Target, a thioredoxin from Alteribacillus: MENETSILLFSKEENLYEEKPYYQALLHLNKQCGNEEMNIKIVSANNNDLVKYLGIKTFPSLYVMEGKNMQSVYEGEADSFNIETFLKKNIRCEKGKEMND

Starting design, an 82-residue minibinder: GEEEEEEEEEEEEEEEELQKKAVAKFDKLYDAADTLSSERLEKLAPALDKLLDKAVAQGLNRVAKAIQRAYKRFSIILLARN

Predicted complex (target, then binder):
């Protein structure tokens, strides 16, 4: 469990349309960068233990965790490009095209 | 009379019934989502995305909510399967 990267989207039913770009980004990232040491999960807000522990007050809320330590929180706009850019900056992504860039 | 009032009520009930039928269809998809293969879910997800946009544009809020619930369910399942 320690050293595993977890990407957690905390979701509320009342915000479902706003959450669409988050799902798009997470699904795309999972196809590009998924590996057994990285967990991408959508967590319902009714899981209050983590919400309470992290002090989450706005939804949707997107967290990058390394083990049980919070690495980063996304607080930008609901835009799949911005969300994916944030995620790629904050995780190790070895899979996919090793671009010549 | 009564028939004039029934005509207006019938139109409203018909439209509401159509929305209920659409909601029920997407709720059934939500319930069955975990029985679908990842390949099927991935093919259907863009269709749900487009249908959601249409429902929002048409002001069909109950239908839009049902579609988004299904889309969220698809996403949860796909991410859990890796």
């Amino acid at each position: 469990m320690e050293n595993e990267t977890s990407i957690l989207l905390f979701s509320k039913e009342e915000n479902l349309y706003e959450e669409k770009p988050y799902y798009q980004a997470l699904l795309h990232l999972n196809k590009q960068c998924g590996n057994e040491e990285m967990n991408i999960k959508i967590v319902s807000a009714n899981n209050n233990d983590l919400v309470k522990y992290l002090g989450i007050k706005t939804f949707p809320s997107l967290y990058v965790m390394e083990g049980k330590n919070m690495q980063s929180v996304y607080e930008g706009e609901a835009d799949s490009f911005n969300i994916e850019t944030f995620l790629k900056k904050n995780i190790r992504c070895e899979k996919g095209k090793e671009m010549n860039d | 009379g009564e028939e004039e009032e029934e005509e207006e009520e019938e139109e409203e009930e018909e439209e509401e019934e159509l929305q209920k039928k659409a909601v029920a269809k997407f709720d059934k998809l939500y319930d069955a989502a975990d029985t679908l293969s990842s390949e099927r879910l991935e093919k259907l997800a863009p269709a749900l995305d487009k249908l959601l946009d249409k429902a929002v544009a048409q002001g069909l809020n109950r239908v839009a909510k049902a579609i988004q619930r299904a889309y969220k369910r698809f996403s949860i399942i796909l991410l859990a399967r890796n």

The binder's second and third helices face a largely helical site. It includes the target's hydrophobic L16, Y17, Y23, L26 and L27, polar K20, Q24 and N30, and strand residues S11, I40 and I42.

All structures and binding effects here come from computer prediction, with nothing measured in a laboratory. Every swap is in the binder, and each design is compared with the baseline, the best design so far.

## Design 1

Problem: D53 forms a salt bridge with target K20. True or false: D53->G weakens predicted binding.

Solution: True, and no reliable pose emerges. Glycine removes the charge and may also loosen the helix.

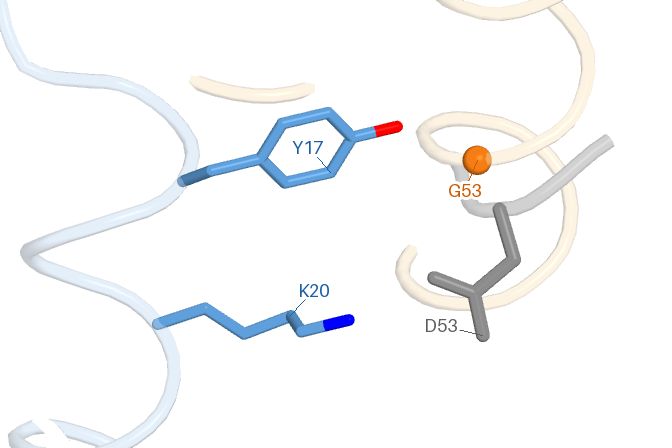
D53->G beside target Y17 and K20, with the old side chain gray, the new orange and the target blue. In every panel, a dashed line is a polar contact in that particular model; some don't hold up in repeat predictions, and the text doesn't count them.

## Design 2

Problem: E42 grazes target K31, while L79 packs against target L26, L27, N30, I40 and I42. Identify the impact of E42->Q with L79->H.

Solution: Predicted binding falls sharply, leaving the pose uncertain. Polar histidine may suit this greasy pocket poorly, though either swap could contribute.

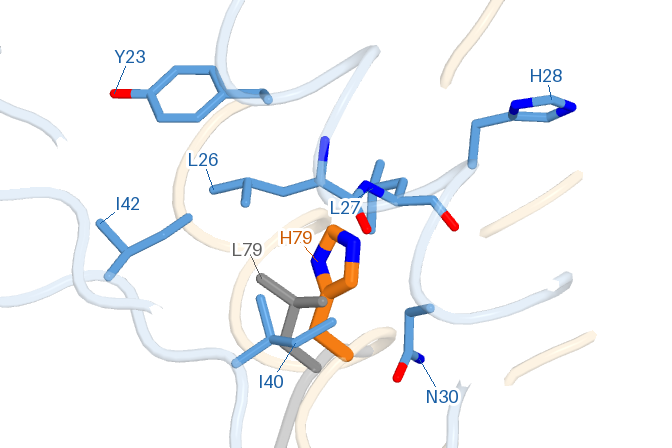
L79->H laid onto the earlier pose, near target L26, L27, I40 and I42.

## Design 3

Problem: Q68 rests on target L16 and Y17; A80 has no lasting contact. Label Q68->M with A80->S as gain, loss or neutral.

Solution: A predicted gain, and both swaps enter the baseline. M68 adds target K20 and Y23, while S80 makes no stable contact. Flexible, nonpolar methionine plausibly fills this patch better, although it is not tested alone.

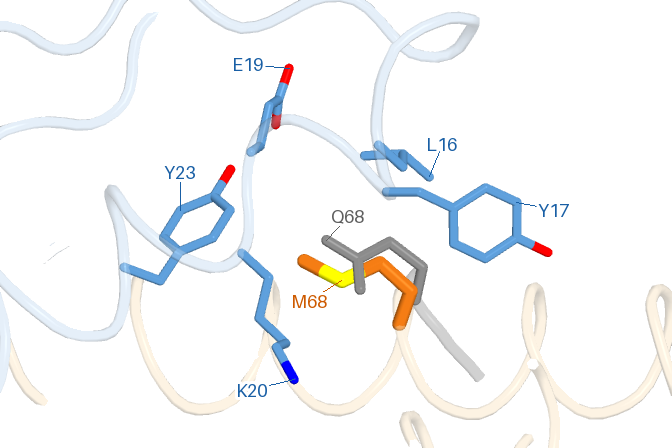
Q68->M among target L16, Y17, K20 and Y23.

## Design 4

Problem: D53 pairs with target K20; N61 has no regular partner. True or false: D53->W with N61->S weakens predicted binding.

Solution: True. W53 holds no contact and S61 only brushes target Y17. A new salt bridge from E42 to target K31 apparently cannot make up the loss.

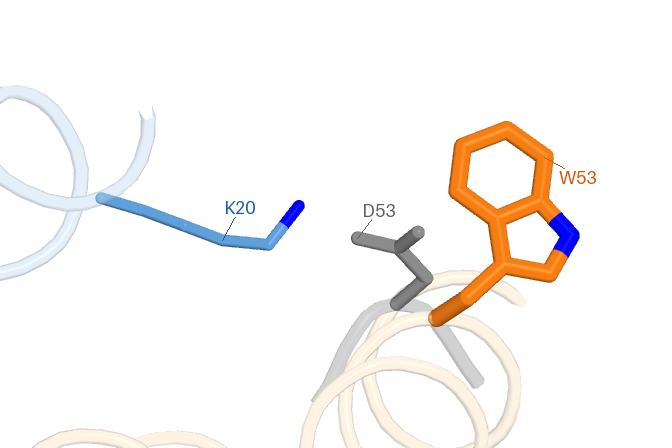
D53->W beside target K20.

## Design 5

Problem: Y71 lies against target K20, Y23 and L27, and L79 fills its pocket. Identify the impact of Y71->L with L79->V.

Solution: Modelled binding drops steeply. L71 loses hold of the target and V79 reaches only target I40. Shrinking both side chains probably removes too much packing.

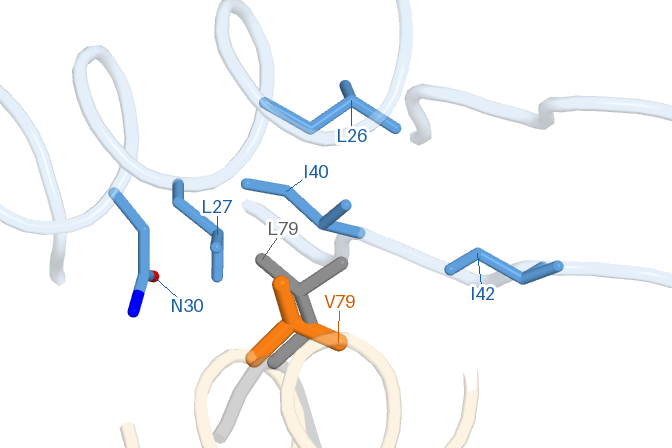
L79->V facing target L26, L27, N30, I40 and I42.

## Design 6

Problem: D49 forms a salt bridge with target K20 and a hydrogen bond to target Q24; N82 hydrogen-bonds to target N30. Label D49->H with N82->T as gain, loss or neutral.

Solution: A predicted loss. Both hydrogen bonds survive and some packing is added, so the missing salt bridge is the likelier cause.

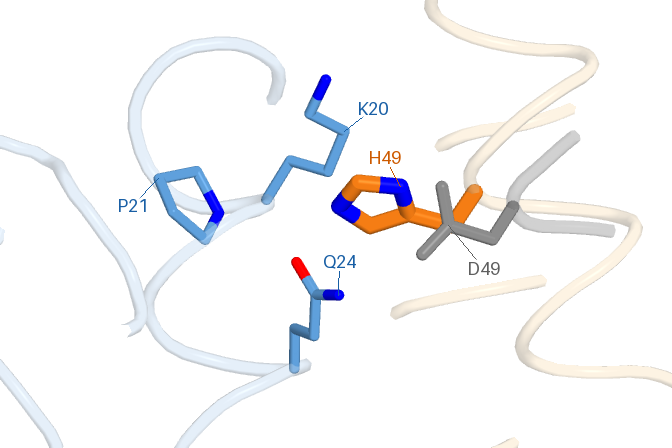
D49->H near target K20 and Q24.

## Design 7

Problem: R69 has no stable contact in the baseline; Y71 covers target K20, Y23 and L27. True or false: R69->A with Y71->Q weakens predicted binding.

Solution: True, by a wide margin, with no dependable pose. Losing the aromatic ring is the main suspect, since R69 has little contact to lose.

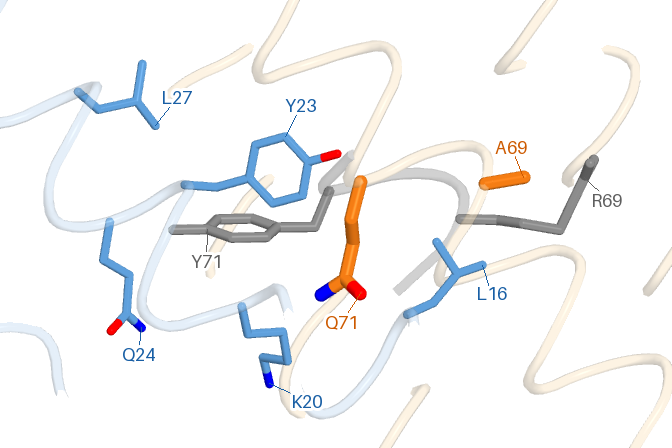
Y71->Q and R69->A with target K20, Y23 and L27.

## Design 8

Problem: V56 touches target Y17, and Y71 touches target K20, Y23 and L27. Identify the impact of V56->I with Y71->L.

Solution: Computed binding decreases. I56 keeps its partner, but L71 again disengages. E42 gains its salt bridge, while D49, L52 and S75 each lose an interaction, suggesting that the ring helps seat its neighbours.

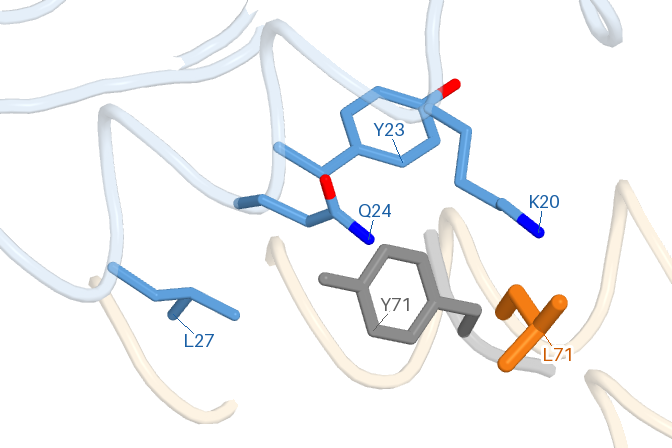
Y71->L facing target K20, Y23, Q24 and L27.

## Design 9

Problem: M68 spans target L16, Y17, K20 and Y23; R69 is unengaged. Label M68->F with R69->L as gain, loss or neutral.

Solution: A modelled loss. F68 trades target Y17 and K20 for E19, L69 skims target E13, and L79 slips off target I42. A rigid ring may fit less well than methionine.

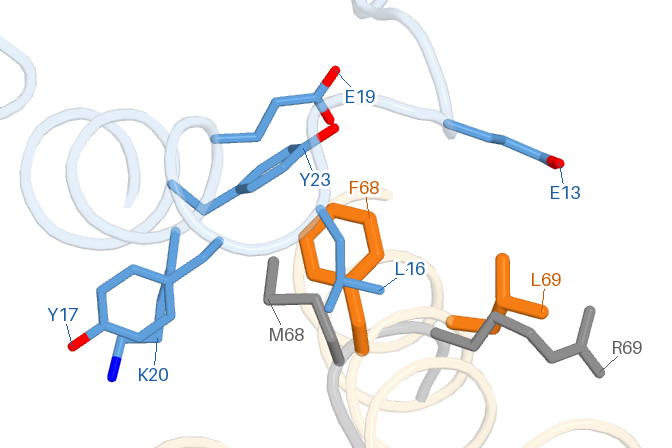
M68->F and R69->L near target E13, L16, Y17, E19 and Y23.

## Design 10

Problem: Y71 sits on target K20, Y23 and L27. True or false: Y71->R alone weakens predicted binding.

Solution: True, severely, and the pose becomes uncertain. This swap isolates the position's importance. Arginine probably fails to replace the ring's packing, and it brings positive charge near target K20.

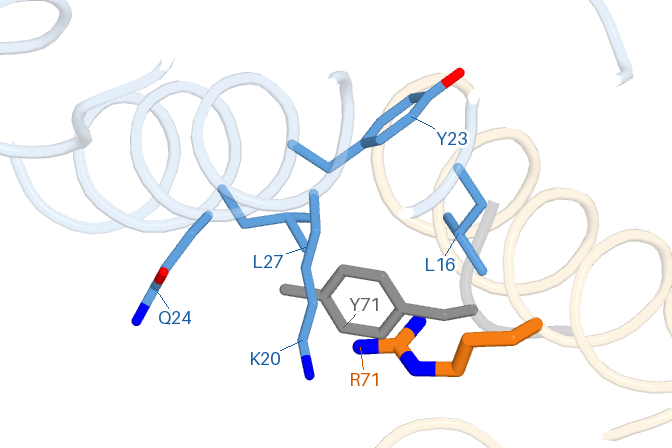
Y71->R near target K20, Y23 and L27.

## Design 11

Problem: L78 touches target L27; L79 contacts target L26, L27, N30, I40 and I42. Identify the impact of L78->I with L79->T.

Solution: Predicted binding is essentially unaffected, so the baseline stays. I78 retains its contact, but T79 keeps only target N30 and I40. The contacts do not explain this tolerance.

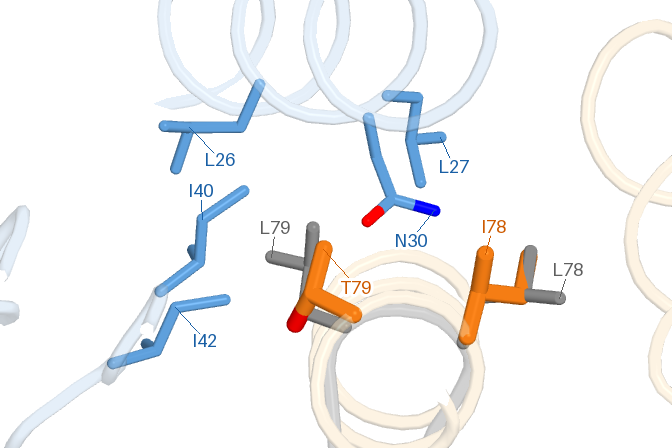
L78->I and L79->T beside target L27, N30 and I40.

## Design 12

Problem: D53 pairs with target K20, and L79 occupies the pocket by target I40 and I42. Label D53->E with L79->H as gain, loss or neutral.

Solution: A large predicted loss, without a trustworthy pose. Histidine recurs from design 2, hinting at a poor fit, but the longer acid may share the blame.

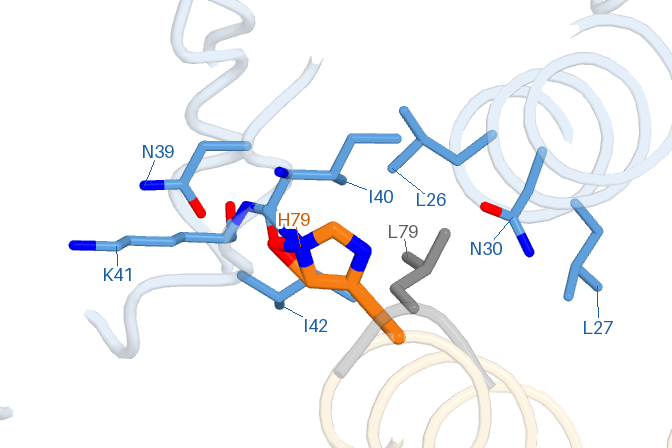
L79->H among target L26, L27, N30, I40 and I42.

## Design 13

Problem: E42 lightly touches target K31; L52 packs against target Y17 and K20. True or false: E42->A with L52->K weakens predicted binding.

Solution: False; it barely shifts, and the baseline stands. A42 lacks contact, K52 sits near the like charge of target K20, and D53 loses its salt bridge. Why this costs so little is unclear.

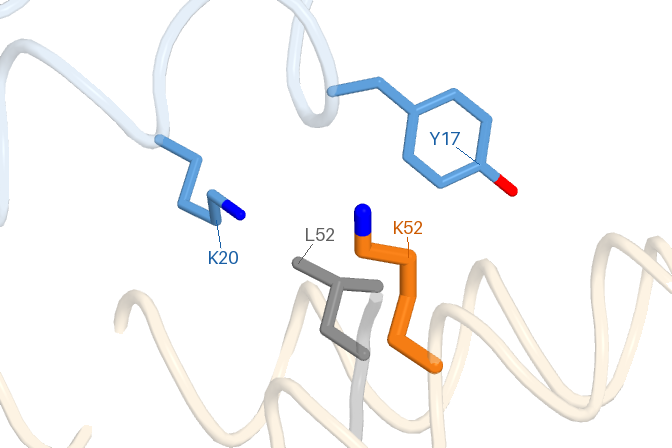
L52->K beside target Y17 and K20.

## Design 14

Problem: L52 leans on target Y17 and K20. Identify the impact of L52->V.

Solution: Predicted binding increases, making this the new baseline. V52 keeps the same partners, and D53 now also hydrogen-bonds to target Y17. The smaller side chain may allow a closer fit.

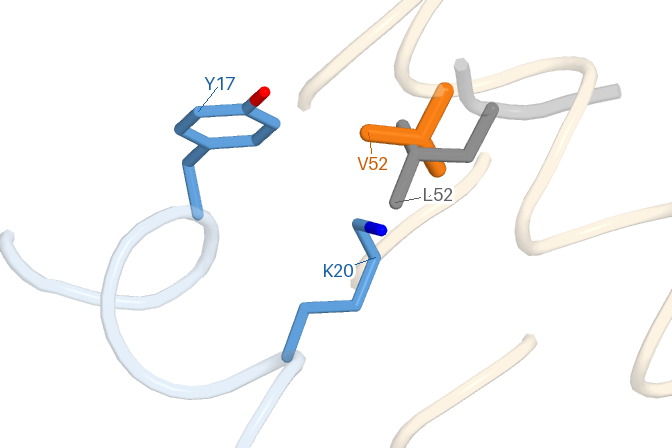
L52->V against target Y17 and K20.

## Design 15

Problem: D49 engages target K20 and Q24, and L79 sits in its pocket. Label D49->Q with L79->Y as gain, loss or neutral.

Solution: A computed loss. Y79 keeps the pocket contacts and hydrogen-bonds to the backbone of target Y23, and Y71 and L78 gain interactions. Q49, however, merely packs on target Q24. As in design 6, losing the acid may be decisive.

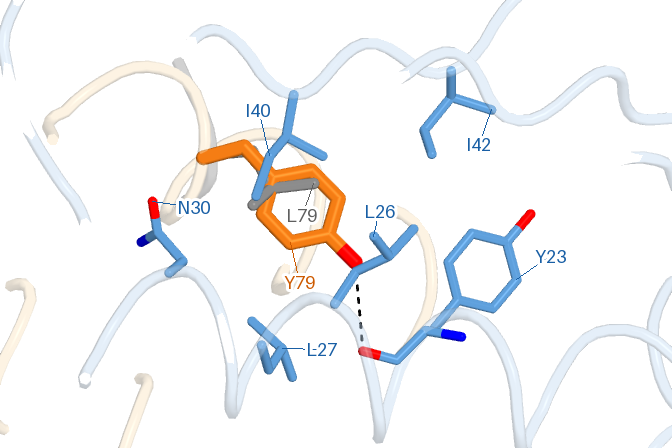
L79->Y among target Y23, L26, L27, I40 and I42.

## Design 16

Problem: V52 packs against target Y17 and K20, while D53 makes polar contacts with both. True or false: V52->R with D53->E weakens predicted binding.

Solution: True, greatly. R52 presses positive charge against target K20, which E53 hardly reaches. K72 gains target L16, but positions 52, 53, 56 and 68 all lose target Y17. Since lysine at 52 is tolerated in design 13, repulsion alone seems an incomplete explanation.

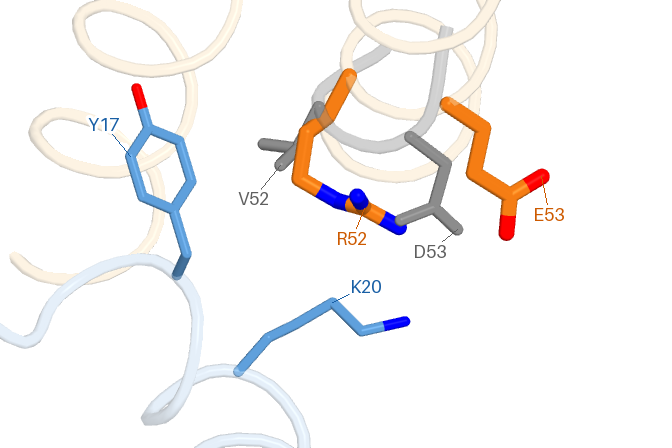
V52->R and D53->E beside target Y17 and K20.

## Design 17

Problem: Neither E10 nor F74 consistently touches the target. Identify the impact of E10->G with F74->I.

Solution: Modelled binding increases, and both swaps join the baseline. Neither new residue holds a contact, but E42 gains a salt bridge with target K31. The effect is presumably indirect, and neither swap can be singled out.

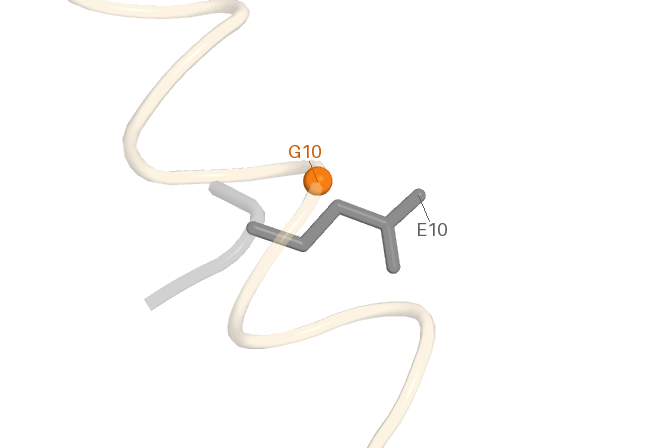
E10->G, with the old binder laid onto the new pose and no target residue close enough to draw.

## Design 18

Problem: P46 has no steady partner; V56 touches target Y17. Label P46->R with V56->Y as gain, loss or neutral.

Solution: Neutral in the prediction, so neither is kept. R46 stays unengaged and Y56 still meets target Y17, so the extra bulk seems to add little.

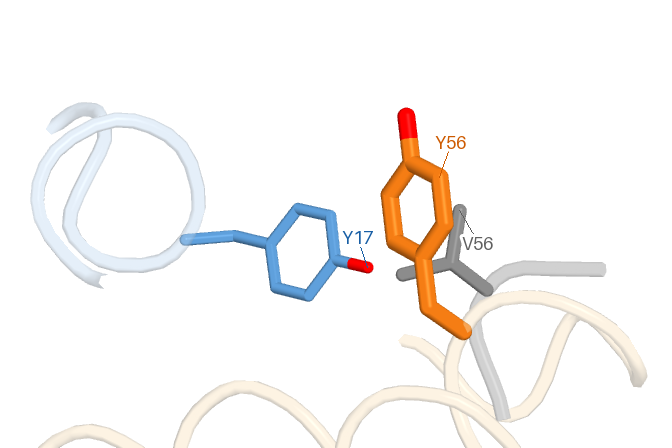
V56->Y beside target Y17.

## Design 19

Problem: Y71 packs against target K20 and Y23. K72 hydrogen-bonds to target S11 and touches target Y23 and I42. True or false: Y71->D with K72->I weakens predicted binding.

Solution: True, heavily, and no convincing pose remains. Losing the ring probably hurts again, and isoleucine cannot supply lysine's hydrogen bond.

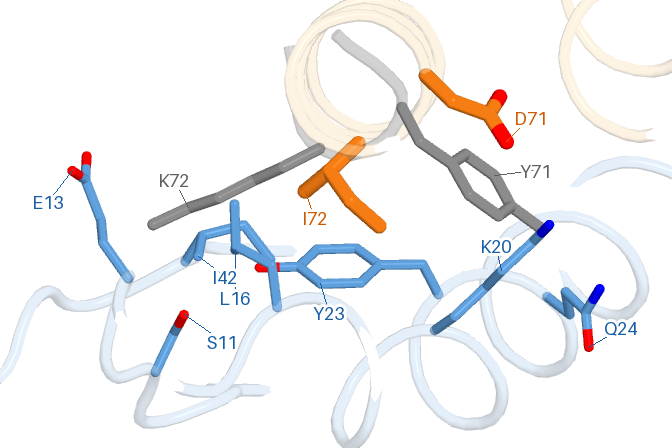
Y71->D and K72->I near target S11, K20, Y23 and I42.

## What the target wants

Design 17 is the best overall, carrying E10->G, L52->V, Q68->M, F74->I and A80->S. It is predicted to bind far better than the start, with a confidently modelled interface.

Final sequence: GEEEEEEEEGEEEEEEELQKKAVAKFDKLYDAADTLSSERLEKLAPALDKLVDKAVAQGLNRVAKAIMRAYKRISIILLSRN

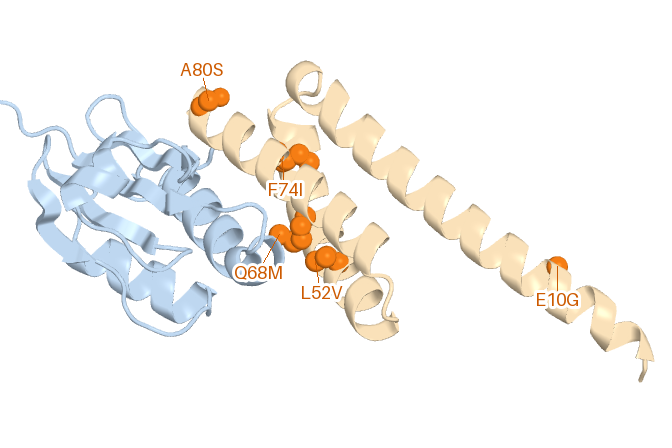
The final complex, with the target pale blue, the binder pale orange and changed side chains as orange spheres.

On the binder's third helix, the predictions favor aromatic Y71 against target K20 and Y23; every design replacing it fares worse. They also favor flexible, nonpolar M68 over target L16 and Y17, and L79 in the pocket around target L26, L27, I40 and I42, though threonine is tolerated alongside I78. K72 adds a hydrogen bond to target S11, while S75, I76 and L78 supply packing.

On the second helix, they favor short acids, D49 and D53, around target K20, and compact V52 against target Y17. Position 56 accepts valine or tyrosine, and E42 pairs with target K31.

The predictions argue against replacing Y71 or either aspartate. Histidine at 79, phenylalanine at 68 and arginine at 52 also look unfavorable, though each appears only alongside another swap.